# Side-chain changes in a minibinder against an SRPBCC family protein

The binder covered a largely hydrophobic helical surface on its target, a bacterial SRPBCC family protein, along with the charged loops and strands beside it. All structures and binding outcomes described here came from prediction, and none was measured.

Target sequence: MILLTDRWSNYHFEESWFIEAPLKKVWNGMVQVEDWPLWWECLISSSSPDALPAGIQGKTYNTRWRGALSYRLDVGAVIREISPEALIRADIYGDIQGECLCRIEEEMQGTRGFLYLNVRTAKPWMTLLSPLLKGYFSENHKRIMVKGKQGFVRHLTEGKKL

Starting sequence of the 81-residue minibinder: DQAELREIFQESTKRLKEVPKVVFSKEDIEDAINMIKILKSMVKNLKDENDDFEDEVYEDMDELIDQMDKTLKILEKKLAQ

A model of the two together, with the target as the first chain:
């Protein structure tokens, strides 16, 4: 298998969500990664091969994502750093590889979250097509995050929106 | 920048020849097929919607589309197995 690493296959994403919900509620929803498929439309499945509780350093997750319209990703994550109600940092492996940092903080009337994602494609056919795909994957990431925010807000408020 | 577009198109044409060699599961083959079809549509639109590229850029786009068709044929054959 040919591993290609080039200037088109690396991505740095920064996202910010403002959520009208208390910090503790946002944190508790955030750390229950095995529950994310219940509210994150683009996330097909999430499971853990270990018996560690949610929100513990070292816990590992296997996730499967569907990108807009045309592709699927198997993405593993290992929690490397966690500060309760403040920060999670994870190593990302599988079809994409790199690291993810999530931070949350109180803001007037709610909680602000930040996501920093630094990854490269590791699935060989995606890396091969990366010169043409760079914009497409970047736009798909934005779509995934929009859907994630919408689903998370709905999950935290359950049944309030029609 | 037309020089950058030429690099992208030429490199992609070369890389498309290798895609069938690195997909093994039916799922990966399906996903690669779908993605190449989307990319082909995007390149065709770029070609059809613009009339101010240098001749060499249009030639590169034509070669890219041709290679996309060749690669799709191989992948669709693999999927049918």

The middle of the target surface was formed by Trp125, Leu128, Leu129, Pro131, Leu132, Leu133 and Tyr136. The binder's first helix ran along the leucines and reached the target loop carrying Asp6, Arg7 and Trp8. Its second helix lay against the target's Trp125 and Tyr71 and presented acidic side chains to the target's Arg64, Arg72 and Lys123. The third helix contributed binder Leu64, which touched target Leu132.

Each design made a single change to the parent sequence, meaning the best one found up to that point, and was compared with it.

## Design 1: V23A

Binder Val23, in the loop between the first two helices, rested against target Trp125 and was shortened to alanine. The result was neither a better nor a poorer predicted binder, and the parent sequence was kept.

Ala23 made no consistent contact with the target. The valine contact was probably dispensable because several other binder residues also surrounded that tryptophan.

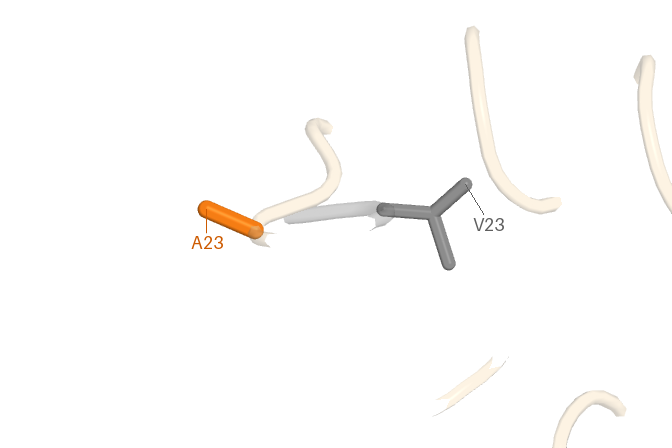
V23A, with the old binder overlaid on the new pose, the old side chain gray and the new one orange; target residues are blue in these close-ups, but none is near enough to appear here. Throughout, dashed lines are the polar contacts of just the one model drawn; some don't hold up in repeat predictions, and the text doesn't count them.

## Design 2: A32K

Ala32, on the binder's second helix, also touched target Trp125. Replacing it with lysine gave a comparable predicted binder, so the change was not retained.

Lys32 still lay against the tryptophan, plausibly using the flexible hydrocarbon part of its side chain. Elsewhere, binder Glu18 and Val19 lost contact with target Leu128 and Leu129, respectively, while binder Met42 gained contact with target Leu132 and Tyr136. Such gains and losses may have roughly cancelled.

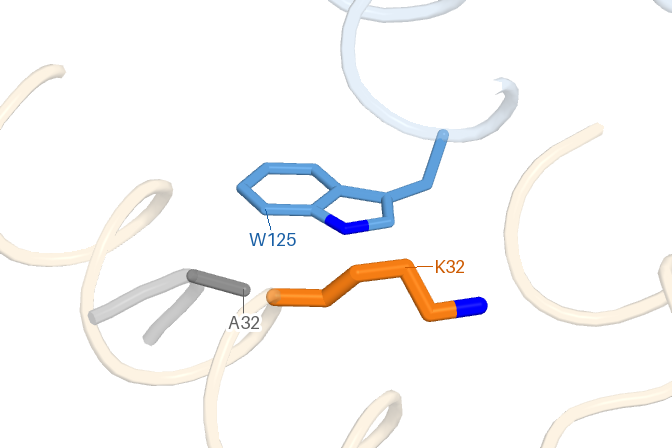
A32K beside target Trp125.

## Design 3: M35V

Met35, on the binder's second helix, reached target Tyr71, Trp125, Leu133 and Tyr136. It was changed to the shorter, branched valine. As a predicted binder, this design was about level with the parent sequence, which stayed in place.

Val35 kept the contacts with Tyr71, Trp125 and Leu133, gave up Tyr136 and picked up target Leu69. A compact hydrophobic side chain seemed sufficient for this spot.

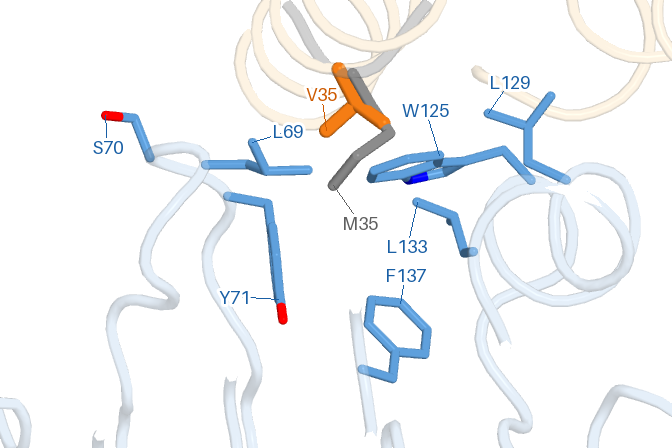
M35V among target residues including Leu69, Tyr71, Trp125 and Leu133.

## Design 4: E4K

Near the start of the binder's first helix, Glu4 only grazed target Arg7. Lysine reversed its charge. The design proved an equivalent predicted binder and was set aside.

Lys4 had no lasting target contact, and binder Ile8 lost its contact with target Trp8. A positive charge near an arginine could be unfavorable, but this position was probably too peripheral for that to matter.

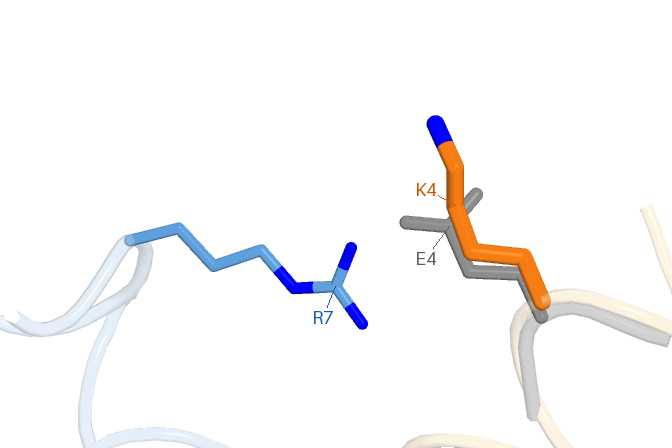
E4K near target Arg7.

## Design 5: A32W

Binder Ala32, whose methyl group touched target Trp125, was replaced with tryptophan. This made a poorer predicted binder, and the parent sequence was retained.

Trp32 itself reached further, meeting target Pro124, Trp125, Leu128 and Leu129. However, binder Glu18 lost Leu128, and binder Val19 lost both Leu128 and Leu129. The rigid ring probably took up space that the first helix had been using. Lysine had disturbed some of the same contacts without a penalty, perhaps because it could bend aside.

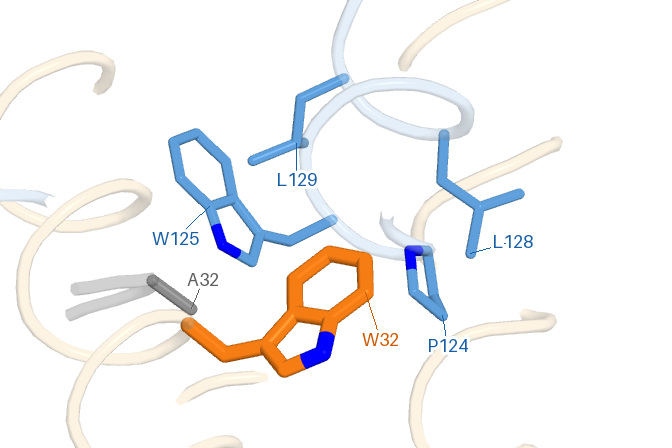
A32W with target Pro124, Trp125, Leu128 and Leu129.

## Design 6: F24N

Phe24 sat in the loop after the binder's first helix and had no regular contact with the target. With asparagine in its place, the design was much the same predicted binder as before, and the change was dropped.

Asn24 did not engage the target either, which probably explained why exchanging an aromatic ring for a small polar group mattered so little.

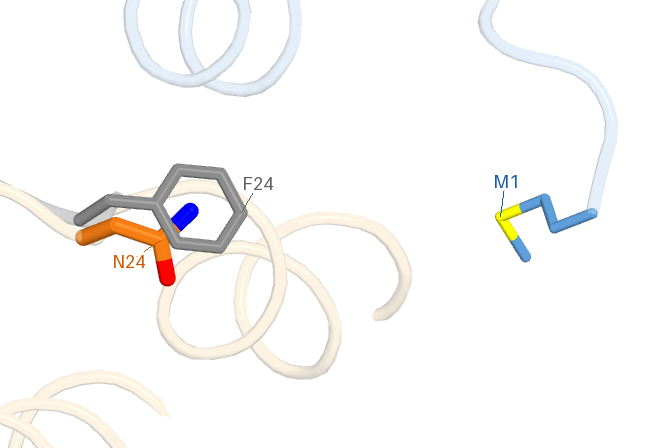
F24N near target Met1.

## Design 7: M42R

Met42, further along the binder's second helix, made no persistent target contact in the parent sequence. It was changed to arginine. The design was a better predicted binder and became the new parent sequence.

Arg42 lay against target Tyr136 and formed a salt bridge with target Glu139. Binder Met35 also gained a contact with target Phe137. Arginine likely suited this edge of the hydrophobic surface because its long stem could rest on the aromatic ring while its charged tip reached a previously unpaired acid.

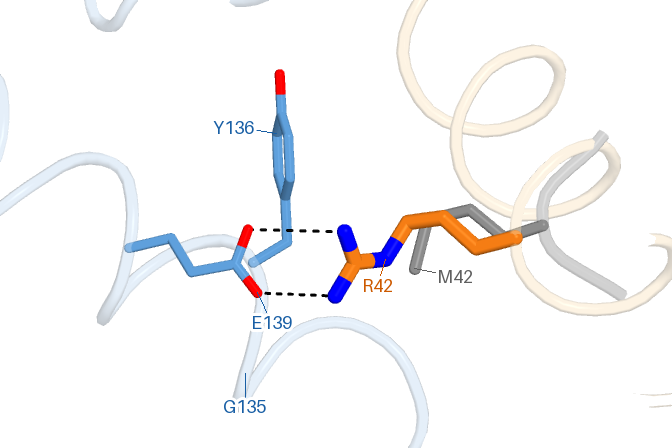
M42R with target Gly135, Tyr136 and Glu139.

## Design 8: I38F

In the parent sequence, now carrying M42R, Ile38 on the binder's second helix touched target Ser70 and Tyr136. Phenylalanine was substituted. It made neither a better nor a poorer predicted binder and was not carried forward.

Phe38 kept Tyr136 and exchanged Ser70 for target Leu69. Binder Met35 also gained Leu69 but lost target Phe137, while binder Arg15 lost its contact with target Trp8 and its hydrogen bond to the backbone of target Leu128. There appeared to be room for the ring, but no net benefit from it.

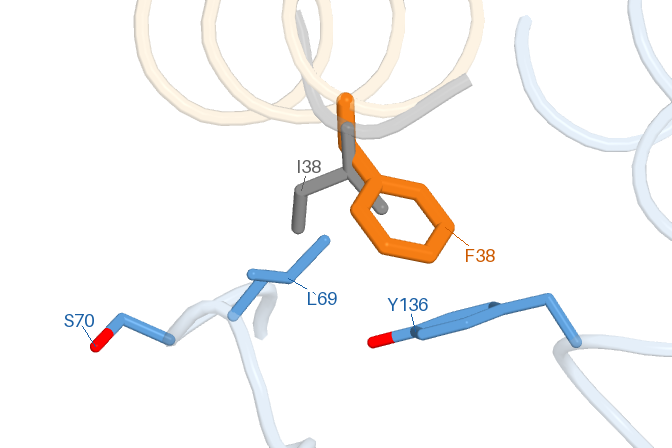
I38F with target Leu69, Ser70 and Tyr136.

## Design 9: A32V

Binder Ala32, next to target Trp125, was enlarged to valine. An essentially unchanged predicted binder resulted, leaving the parent sequence as it was.

Val32 maintained the tryptophan contact. Binder Phe24 came into contact with Trp125, while binder Val22 and Val23 lost it, and Val22 also left target Leu128. Position 32 thus seemed to tolerate modest or flexible additions through local rearrangement, though none of the larger side chains improved on alanine.

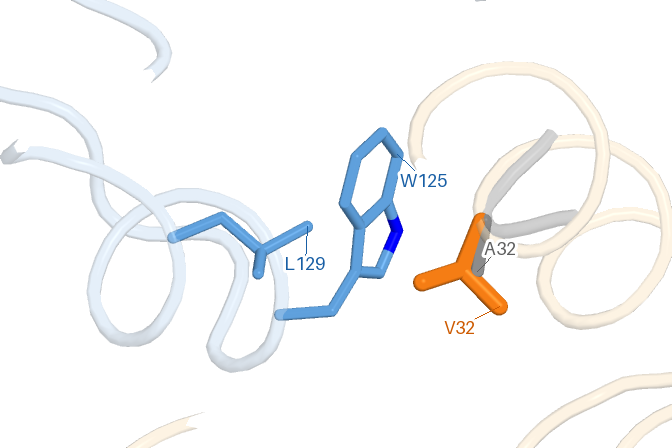
A32V with target Trp125 and Leu129.

## Design 10: E27Q

Glu27, early in the binder's second helix, formed salt bridges with target Arg64 and Arg72 and lay alongside Arg72. Glutamine preserved its size but removed the charge. This design was a far poorer predicted binder, and the change was rejected.

Gln27 held no stable contact with the target. The first helix was affected too: binder Arg15 lost its hydrogen bond to the backbone of target Leu128, and binder Leu16 lost target Leu129. New contacts, such as binder Ile8 with target Leu132, did not compensate. The negative charge had probably anchored the binder at the paired arginines in a way a neutral amide could not.

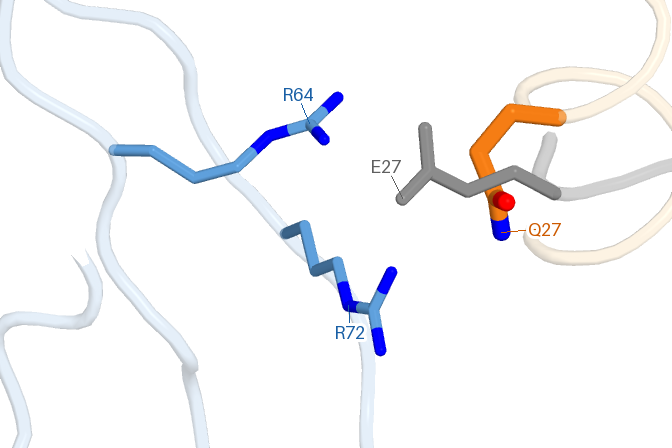
E27Q with target Arg64 and Arg72.

## Design 11: E18R

Glu18, on the binder's first helix, leaned on target Leu128 and was changed to arginine. The design and the parent sequence were similar predicted binders, so the parent sequence remained.

Arg18 touched the same leucine. Elsewhere, binder Glu27 came close to the like-charged target Asp74, and binder Met35 lost target Phe137. The contact at position 18 probably depended on the hydrocarbon stem that both residues share, whatever the charge at the tip.

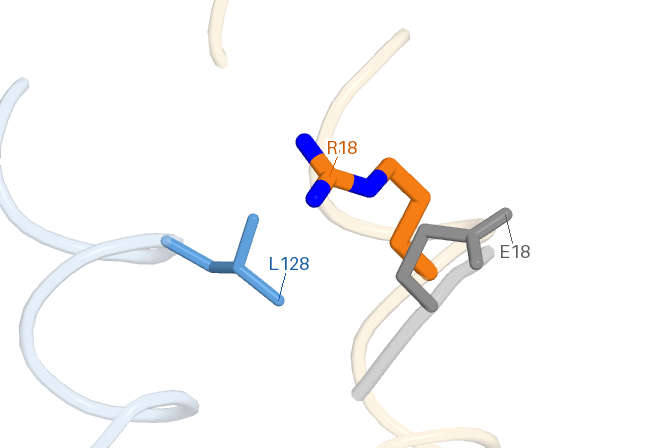
E18R beside target Leu128.

## Design 12: M35V

With Arg42 present, binder Met35 contacted target Tyr71, Trp125, Leu133, Tyr136 and Phe137. Valine was introduced into this background. The combination was a better predicted binder and took over as the parent sequence, now carrying M35V and M42R.

Val35 touched only Tyr71 and Trp125, and binder Leu39 lost target Leu133, so the contacts did not explain the gain. Since the same change had been neutral in the starting sequence, its value apparently depended on Arg42. One possibility was that a smaller side chain let the helix settle more comfortably once the arginine had engaged the target.

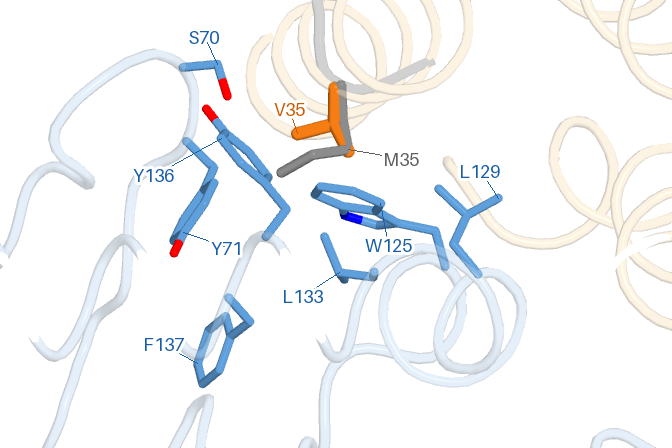
M35V among target residues including Tyr71, Trp125, Leu133, Tyr136 and Phe137.

## Design 13: I38V

Binder Ile38, which in the current parent sequence touched target Tyr136, was trimmed to valine. This yielded an equally good predicted binder, and isoleucine was kept.

Val38 still met the tyrosine. Together with the phenylalanine result, this suggested that hydrophobic side chains of quite different sizes could serve here.

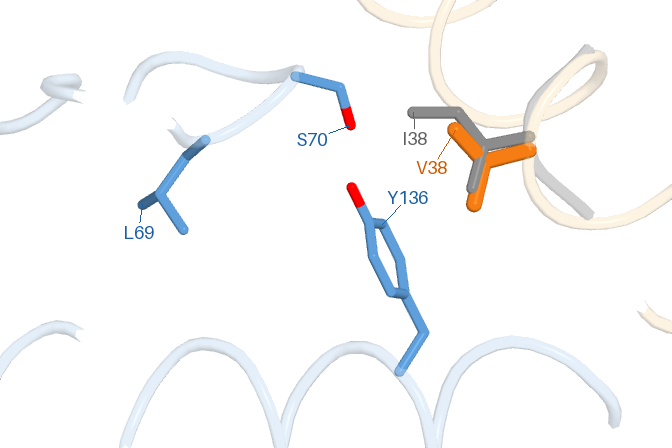
I38V with target Leu69, Ser70 and Tyr136.

## Design 14: D28N

Asp28, on the binder's second helix, formed a salt bridge with target Lys123 and rested against target Trp125. It was replaced with neutral asparagine. The design was no better or poorer a predicted binder, and the parent sequence stood.

Asn28 stayed against Trp125 and made hydrogen bonds to both it and Lys123. Binder Glu4 also gained a salt bridge with target Arg7. These interactions may have made up for the lost charge pair, whereas the amide at neighboring position 27 had found no partner.

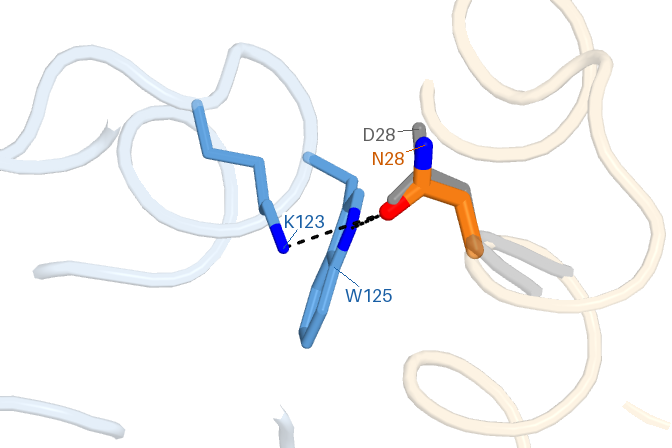
D28N with target Lys123 and Trp125.

## Design 15: E27Q

Binder Glu27 still bridged target Arg64 and Arg72 in the parent sequence carrying Val35 and Arg42. It was changed to glutamine. Once again the outcome was a much poorer predicted binder, and glutamate was retained.

Gln27 failed to keep a contact with either arginine. The large loss in both backgrounds supported the inference that the charge itself mattered at this position.

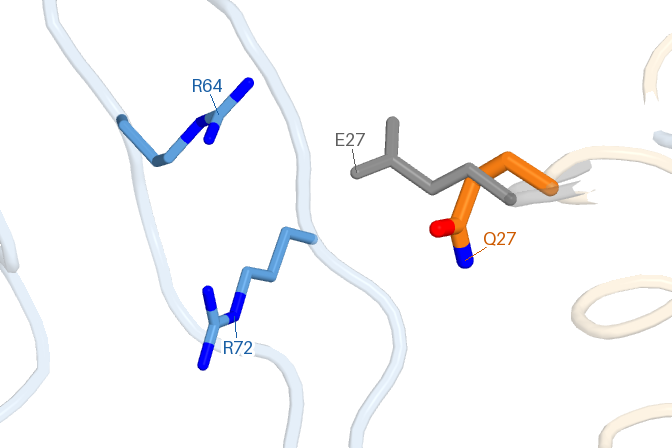
E27Q beside target Arg64 and Arg72.

## The final sequence

Design 12, combining M35V and M42R, was the best overall. It was a far better predicted binder than the starting sequence, and its interface was modelled with confidence.

Final sequence: DQAELREIFQESTKRLKEVPKVVFSKEDIEDAINVIKILKSRVKNLKDENDDFEDEVYEDMDELIDQMDKTLKILEKKLAQ

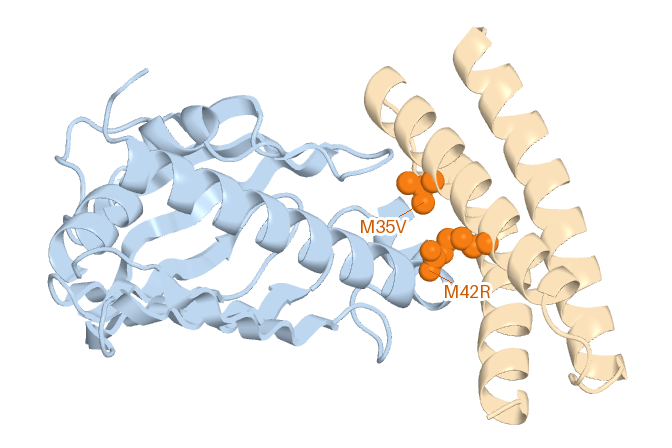
The whole final complex, with the target pale blue, the binder pale orange and the side chains changed from the start shown as orange spheres.

## What the predictions favored against this target

The predictions favored hydrophobic coverage of the target's helical surface, with matched charges at its edges. The clearest need was an acid at binder position 27, facing target Arg64 and Arg72. Arginine was favored at binder position 42, where it met target Tyr136 and Glu139. Alongside it, valine was preferred to methionine at binder position 35, against target Tyr71 and Trp125.

Other binder residues carried much of the modelled interface but were never varied. Ile8, Phe9, Leu16, Val19, Val22, Leu39 and Leu64 supplied hydrophobic contacts. Glu7 paired with target Arg7, Glu30 and Asp31 with target Arg72, and Arg15 with target Asp6 and the backbone of target Thr127 and Leu128.

Binder position 38 accepted each hydrophobic residue tried, position 28 accepted an acid or its amide, and positions 4, 18, 23 and 24 tolerated their changes. The predictions argued against neutralizing binder Glu27 and against placing a bulky, rigid ring at binder position 32, where alanine was enough.